Biochemist: The starting design is a 92-residue minibinder: MPKKYLIEIVEIEDGKGKKKPAIAFATKDEDDPRKVNVLLLIKENGVLRPYVGVVDDEKDDVFKVKDSDGNDLDIEFKITKELKELIKEVKS

Its target is a DUF4283 domain-containing protein from Cannabis sativa: MNLVENAVEDFSLDLVPNDINAKGTIRRTLAGKFFSKRKVFNGKLRSILTQMWNVHPGWRLQEIQNKIYIFRFSSETDALKVMSRGPWGPCGCFLLVTSMPDNGKWQSTDLQSVHLWVRLLGVPYRYITDENVGKIANRVGTLISADKTRVLVFCLFQV

The two are predicted to dock like this:
């Protein structure tokens, strides 16, 4: 069973549609919005993010509009690592990253959604239940999973 | 590393507080260690709108915010207990 299940999962990934090259590029690409009080030049931002992200070399940063960036990674694994561990705080500012929109048109939709781990504050411990955590998280987004021990939720938020 | 929380904030409107749920992120200010930068994402008409502020909780009871483009807004938020906890965790 386990060997067959592993093979089926691997084989299912191989059955992705014929546009896999286009999807592979999208899956290695993140869009980002940078929130800062002042201009931070791309060279400084790249230097800080290189140390912060600890991903394979060869990733690229391009500012495509004021404070809007595209990040192209060497692998989908690196892109997922950066997306799932956001937001980021380079230079004491904020960088929100998300996957490229399904249509690939980042210019028309900016950042449509973001996955975030957030901590719940102000919730008494006796109310930390699956039901209540779900109710609280769904007021601002869509709950994906929760870590009740650390009082964290992983949510999809529409931006 | 920004600290991030789902909190309830209070917007000051005509001297009255209006409670709103928000996702709050905070990071140390690069230039002034007494200050903390705060990003608030507040759900308005089904969309999260970003607001950026700078807080010195030793001097301020309220703070003003800017939009994502850096424009000053005439919007004030109260530095609530929950926000003070976030700020405290960010300061070393």
């Amino acid at each position: 069973m386990n060997l067959v299940e592993n093979a089926v999962e691997d084989f299912s990934l191989d059955l992705v549609p014929n546009d896999i090259n286009a999807k592979g590029t999208i899956r290695r690409t993140l869009a980002g919005k940078f929130f800062s009080k002042r201009k931070v030049f791309n060279g400084k931002l790249r230097s800080i993010l290189t140390q912060m992200w600890n991903v394979h070399p060869g990733w690229r940063l391009q500012e495509i509009q004021n404070k809007i960036y595209i990040f192209r990674f060497s692998s989908e694994t690196d892109a997922l690592k950066v997306m799932s561990r956001g937001p980021w705080g380079p230079c004491g500012c904020f960088l929100l990253v998300t996957s490229m929109p399904d249509n690939g048109k980042w210019q028309s939709t900016d950042l449509q959604s973001v996955h975030l781990w957030v901590r719940l504050l102000g919730v008494p411990y006796r109310y930390i239940t699956d039901e209540n955590v779900g109710k609280i998280a769904n007021r601002v987004g869509t709950l994906i999973s929760a870590d009740k021990t650390r009082v964290l939720v992983f949510c999809l938020f529409q931006v | 590393m920004p600290k991030k929380y789902l909190i309830e904030i209070v917007e000051i409107e005509d001297g009255k507080g209006k409670k709103k749920p928000a996702i709050a992120f905070a990071t140390k200010d690069e230039d002034d260690p007494r200050k903390v930068n705060v990003l608030l994402l507040i759900k308005e008409n089904g969309v999260l709108r970003p607001y950026v502020g700078v807080v010195d909780d030793e001097k301020d009871d309220v703070f003003k915010v800017k939009d994502s483009d850096g424009n000053d807004l005439d919007i004030e938020f109260k530095i609530t207990k929950e926000l003070k906890e976030l700020i405290k965790e960010v300061k070393s």

How does the binder sit?

Structural biologist: Its strands cover a hydrophobic target surface that includes Phe35, Pro87, Phe94 and Val140, and pair with the target backbone at Arg119 and Gln158. Every structure and outcome here is computed, not measured in an assay.

Biochemist: With that design as the reference, what do the binder changes Ala26Asp, Glu30Leu and Val54Phe do?

Structural biologist: Glu30 rests on target Cys91, while Ala26 and Val54 graze target Phe94 and Lys37. The mutant scores far below the reference. It has no reliable pose, so contacts cannot explain why.

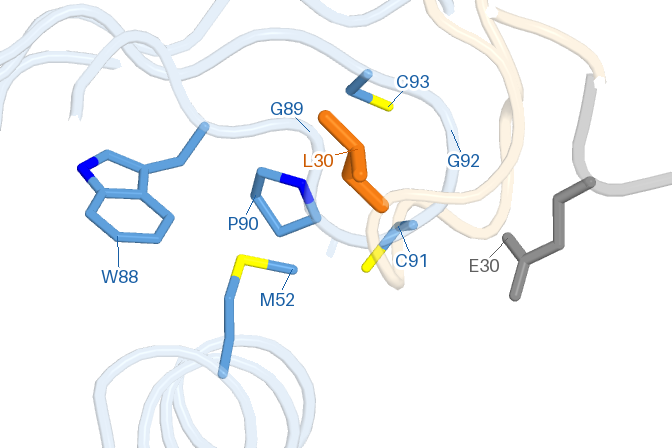
Glu30Leu overlaid on the earlier pose near target Cys91, with the old side chain gray, the new orange and target residues blue. Only one of the repeated predictions is pictured each time, with dashes for its possible hydrogen bonds; a bond that most other predictions lack is treated as absent in the text.

Biochemist: What about Asp29Leu, Leu39Lys and Leu48Ile?

Structural biologist: Asp29 forms a salt bridge with target Lys37, Leu39 touches target Phe35, Phe94 and Leu96, and Leu48 meets target Phe157 and Gln158. The modelled interface deteriorates sharply, leaving the placement uncertain. Losing a salt bridge and pushing a charge among hydrophobic residues could both contribute.

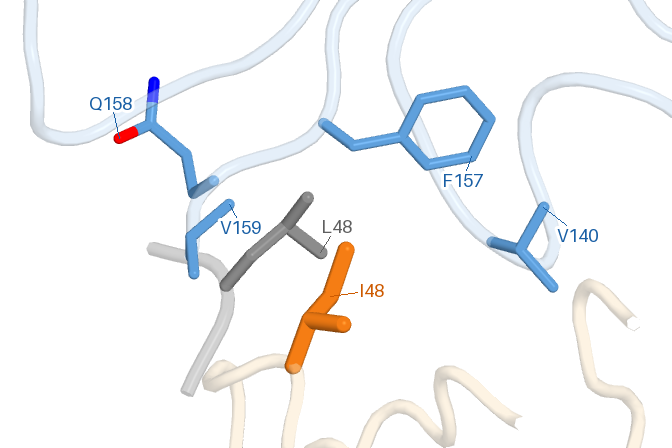
Leu48Ile beside target Phe157 and Gln158.

Biochemist: And Pro2Val, Leu39Gln and Val52Met?

Structural biologist: Pro2 lies against target Pro87, Trp88, Gly89 and Phe94; Leu39 and Val52 share target Phe35. This mutant is predicted to weaken binding greatly, with no dependable pose. A polar residue at 39 is again a suspect, though not an isolated one.

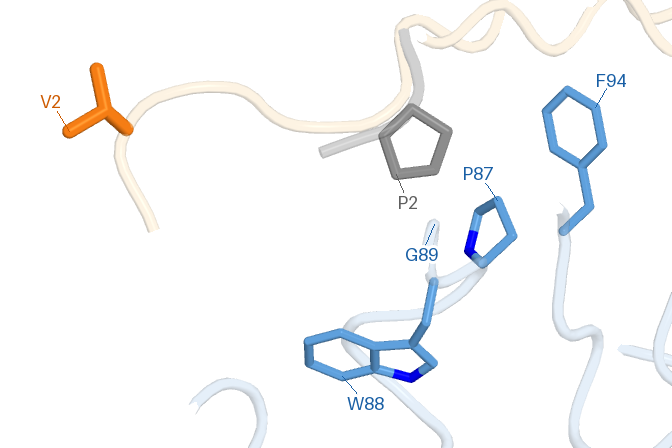
Pro2Val overlaid on the earlier pose near target Pro87 and Trp88.

Biochemist: How do Pro2Ser, Phe25Val and Glu82Ser fare?

Structural biologist: Pro2 and Phe25 share target Pro87 and Phe94, Phe25 also reaches target Leu96 and Leu116, and Glu82 touches target Leu121. The modelled interaction gets weaker. The pose is uncertain, but valine may be too short for that patch.

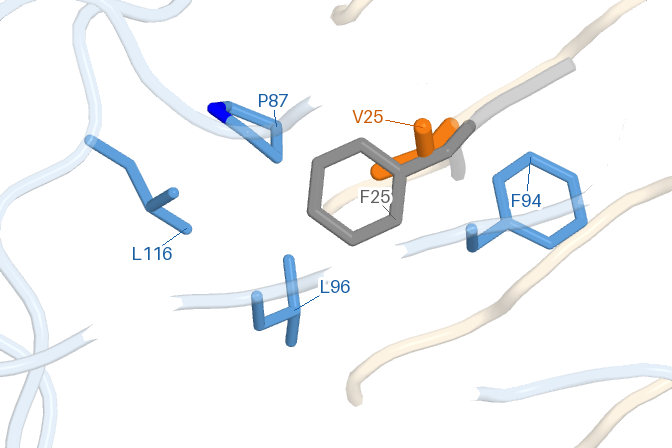
Phe25Val among target Pro87, Phe94, Leu96 and Leu116.

Biochemist: What about Phe25Leu, Leu48Gln and Asp69Asn?

Structural biologist: Phe25 covers that same patch, Leu48 pairs with the backbone of target Gln158, and Asp69 brushes target Lys67. The modelled interface improves greatly, making this mutant the reference. In a shifted pose, Leu25 retains target Pro87 and Phe94, Gln48 hydrogen-bonds to the target backbone at Val140 and Leu156, and Asn69 bonds to target Asn66. Binder Ile7 now pairs with target Arg119. Glutamine's amide probably suits those backbone groups, although the three changes share the credit.

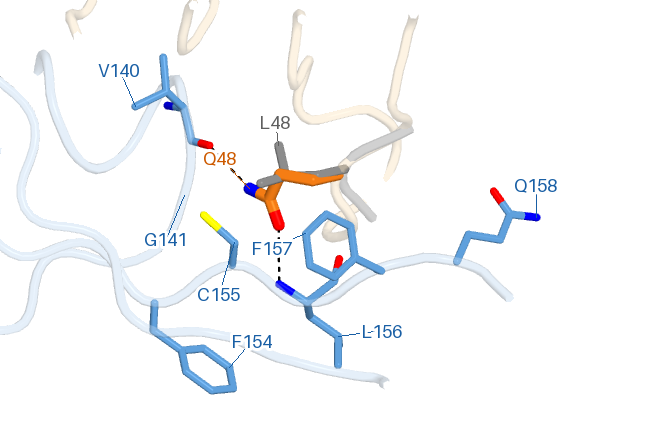
Leu48Gln beside target Val140, Leu156 and Phe157.

Biochemist: And Ile7Val with Thr27Gln?

Structural biologist: Ile7's side chain meets target Leu116 and Val118; Thr27 touches target Gly92 and Phe94. The mutant scores above the reference and replaces it. Val7 keeps target Val118 and the backbone pairing, while Gln27 adds hydrogen bonds to the target backbone at Gly89, Gly92 and Cys93. Its longer polar side chain plausibly reaches that loop better.

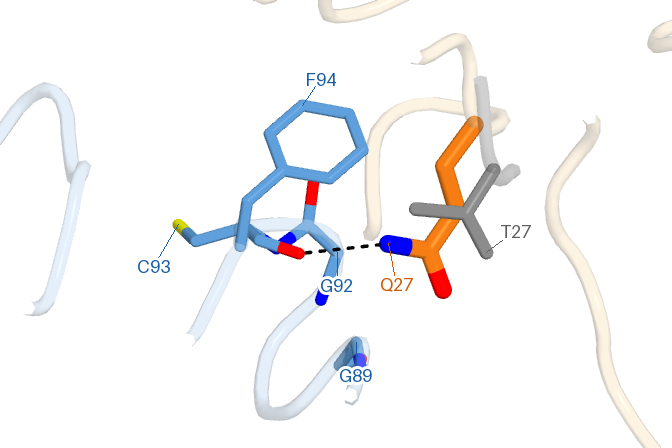
Thr27Gln beside target Gly89, Gly92, Cys93 and Phe94.

Biochemist: What happens with Ala26Ser, Arg49Ala and Ser68Leu?

Structural biologist: Ala26 and Arg49 graze target Phe94 and Gln158, and Ser68 sits against target Phe35. The modelled interaction gets much weaker. The binder shifts, none of the new residues holds a consistent contact, and binder Asp29 loses its salt bridge. Which change moves it is unclear.

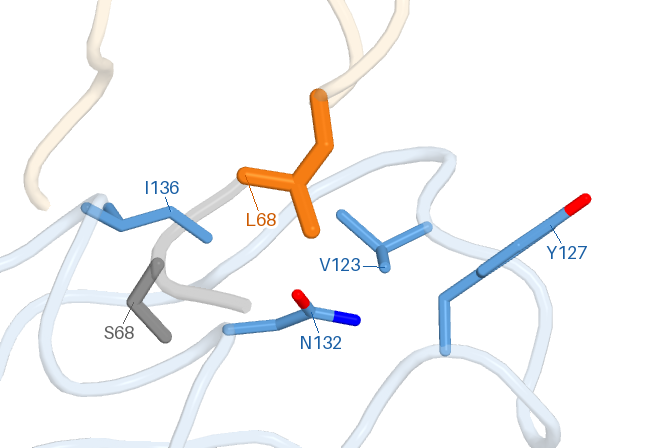
Ser68Leu near target Tyr127, Asn132 and Ile136, with the old binder overlaid on the new pose.

Biochemist: How about Val7Leu, Ala22Met and Leu25Met?

Structural biologist: Val7 touches target Val118, Ala22 skims target Val140, and Leu25 meets target Pro87 and Phe94. The mutant scores about level with the reference, which stays. Leu7 switches to target Pro87 but keeps its backbone pairing, and both methionines preserve the old contacts. These sites seem to tolerate some hydrophobic variation.

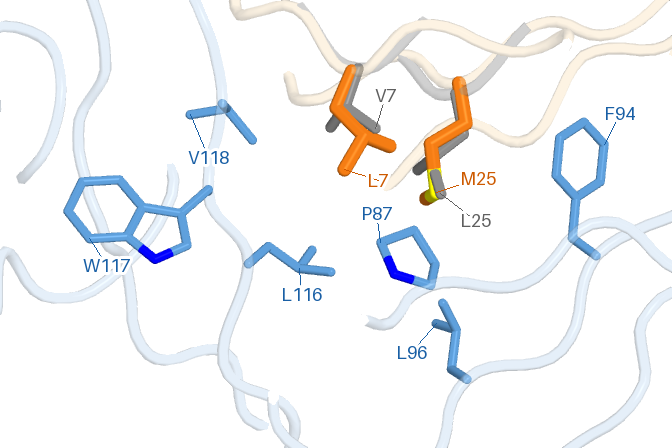
Val7Leu and Leu25Met near target Pro87, Phe94 and Val118.

Biochemist: And Val7Met, Glu8Tyr and Lys43Phe?

Structural biologist: Val7 pairs with target Arg119, Glu8 forms a salt bridge with it, and Lys43 bonds to the target backbone at Asn138 and Gly141. The modelled interface deteriorates badly. No trustworthy pose emerges, perhaps because aromatic rings cannot replace those charged groups.

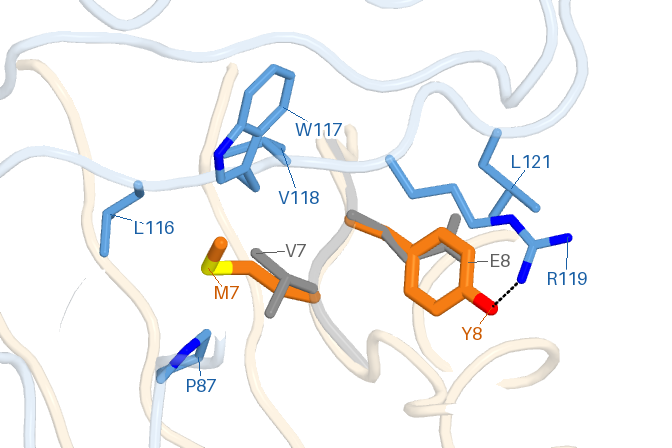
Val7Met and Glu8Tyr near target Val118, Arg119 and Leu121.

Biochemist: What do Leu39Val and Gln48Lys do?

Structural biologist: Leu39 contacts target Phe35 and Phe94, and Gln48 bonds to target Val140, Leu156 and Gln158. The pair is predicted to weaken binding substantially. Val39 keeps only Phe94, and Lys48 merely brushes target Gln158 and Val159. Shorter reach and lost hydrogen bonds probably both matter.

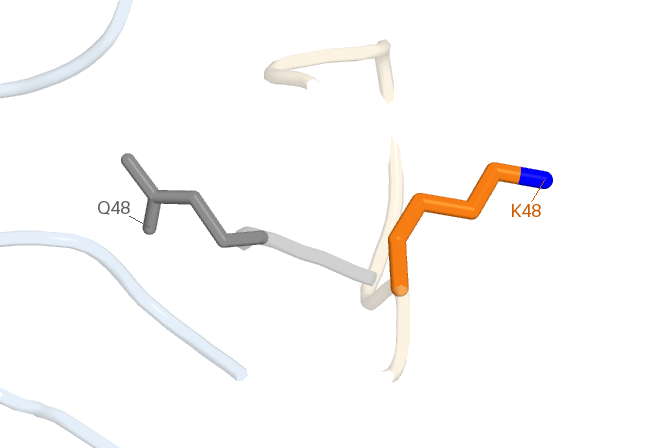
Gln48Lys with the old binder overlaid on the new pose and no target residue near enough to draw.

Biochemist: What about Ala22Leu, Glu30Gln and Asn37Arg?

Structural biologist: Ala22 skims target Val140, Glu30 touches target Cys91, and Asn37 bonds to target Gly92's backbone beside Phe94. This mutant scores far below the reference and lacks a settled pose. Arginine may be too long for asparagine's place.

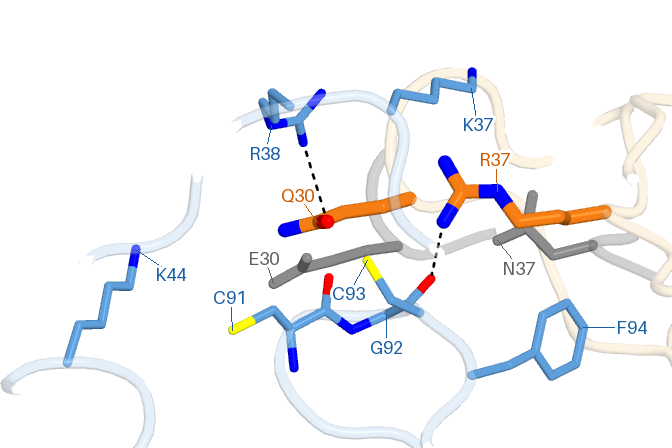
Asn37Arg and Glu30Gln near target Cys91, Gly92 and Phe94.

Biochemist: And Glu8Gln with Gln27Gly?

Structural biologist: Glu8 has its salt bridge to target Arg119, and Gln27 bonds to the target's Gly89 to Cys93 loop. The modelled interaction gets far weaker. Gln8 still hydrogen-bonds to Arg119, without the charge pairing, while Gly27 only grazes target Phe94. Either loss could be responsible.

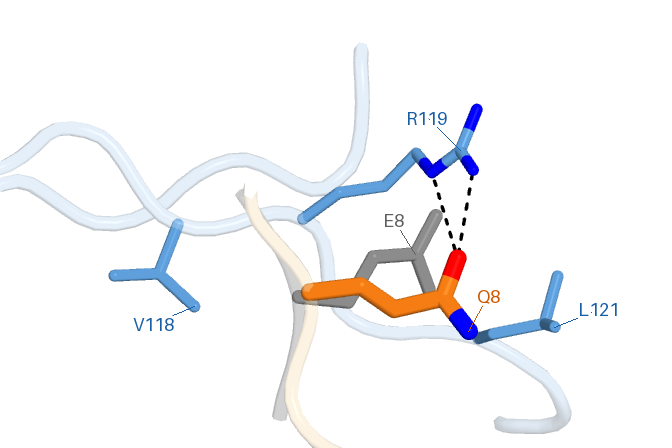
Glu8Gln beside target Arg119 and Leu121.

Biochemist: How do Tyr5Phe, Leu6Ile and Glu85Gln fare?

Structural biologist: Tyr5 lies on target Pro87 and Trp88, bonding to Pro87's backbone; Leu6 and Glu85 brush target Arg119 and Leu121. The mutant is predicted to strengthen binding and becomes the reference. Phe5 gives up the hydrogen bond but adds target Phe94, Ile6 stays peripheral, and Gln85 settles against Leu121. Closer packing may explain the gain.

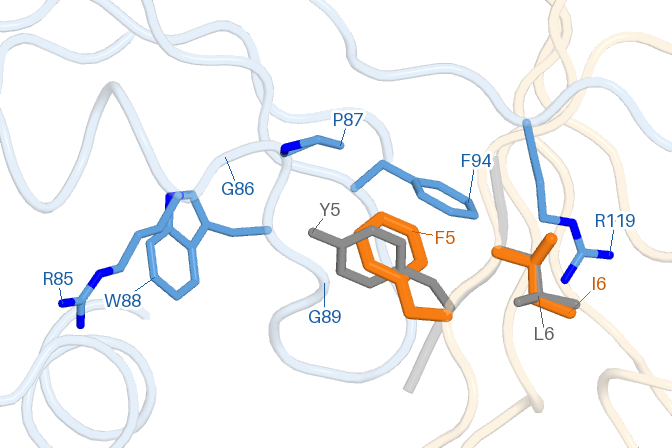
Tyr5Phe and Leu6Ile near target Pro87, Trp88, Phe94 and Arg119.

Biochemist: What happens with Glu8Leu, Asn37Arg and Arg49Tyr?

Structural biologist: The old residues meet target Arg119, Gly92 and Gln158, respectively. The modelled interface deteriorates severely, and no reliable pose remains. Removing Glu8's charge and Asn37's amide offers a plausible explanation.

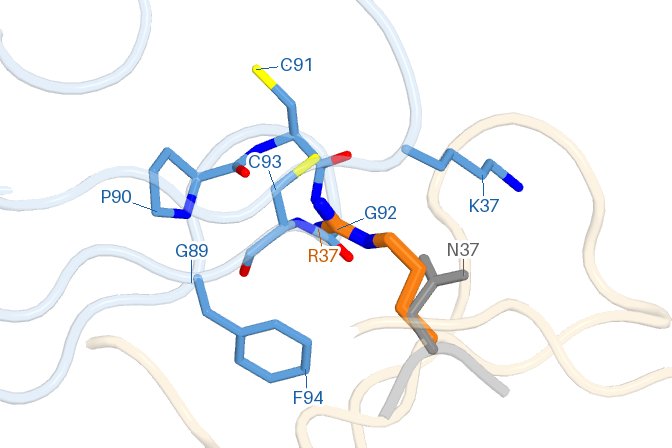
Asn37Arg overlaid on the earlier pose near target Gly92 and Phe94.

Biochemist: And Ile9Val, Asn37Ser and Arg49Leu?

Structural biologist: Ile9 nestles among target Val118, Ile136 and Val140, while Asn37 and Arg49 meet target Gly92 and Gln158. The mutant scores far below the reference, with its placement unresolved. All three side chains shorten, so they may fall short of their partners.

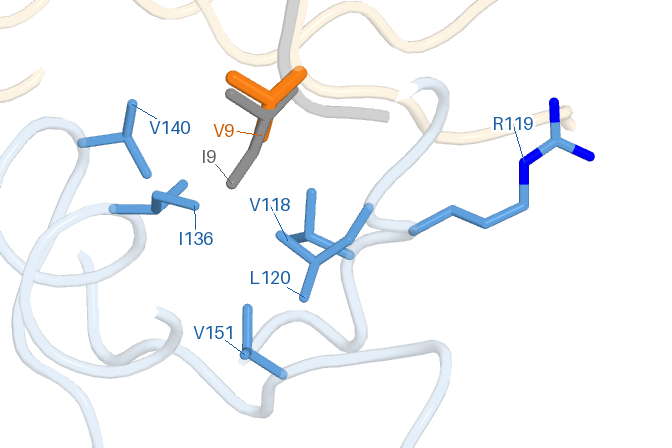
Ile9Val overlaid on the earlier pose near target Val118, Ile136 and Val140.

Biochemist: What about Leu25Arg, Lys43Arg and Gln85Asp?

Structural biologist: Leu25 touches target Pro87 and Phe94, Lys43 bonds to target Asn138 and Gly141, and Gln85 meets target Leu121. The modelled interaction gets much weaker. Arg25 keeps its neighbours and bonds to target Trp117's backbone, but Arg43 loses the hydrogen bonds and Asp85 has no stable partner. The pose shifts, pulling binder Phe5 off its patch, possibly to accommodate the charge at 25.

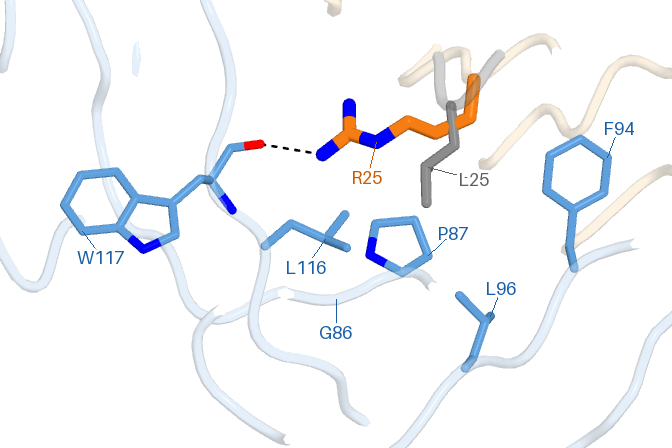
Leu25Arg near target Pro87, Phe94 and Trp117.

Biochemist: Which design comes out best overall?

Structural biologist: The one carrying Tyr5Phe, Leu6Ile, Ile7Val, Phe25Leu, Thr27Gln, Leu48Gln, Asp69Asn and Glu85Gln. It scores far above the start, with a confidently predicted interface: MPKKFIVEIVEIEDGKGKKKPAIALAQKDEDDPRKVNVLLLIKENGVQRPYVGVVDDEKDDVFKVKDSNGNDLDIEFKITKELKQLIKEVKS

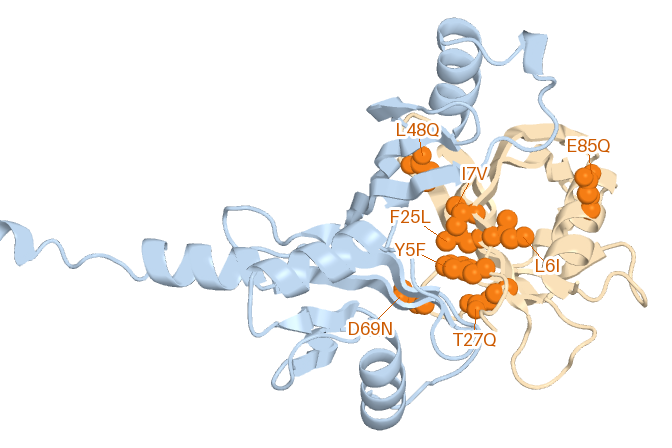
The final complex, with the target pale blue, the binder pale orange and side chains that differ from the start as orange spheres.

Biochemist: So what does this target want from a binder?

Structural biologist: The predictions favor a hydrophobic face edged with polar anchors, though changes always come in groups, so individual preferences are inferences. Binder Phe5, Leu25 and Leu39 surround target Phe94, while binder Val7, Ile9 and Ile23 gather on target Val118, with positions 7 and 9 pairing with target Arg119's backbone.

Around that face, they favor amides at binder positions 27, 37 and 48 and lysine at 43, all hydrogen-bonding to the target's backbone, plus acids at 8 and 29 opposite target Arg119 and Lys37. They disfavor polar or shorter residues at binder position 39, valine or arginine at 25, and replacing the anchors, even with something as similar as arginine for lysine.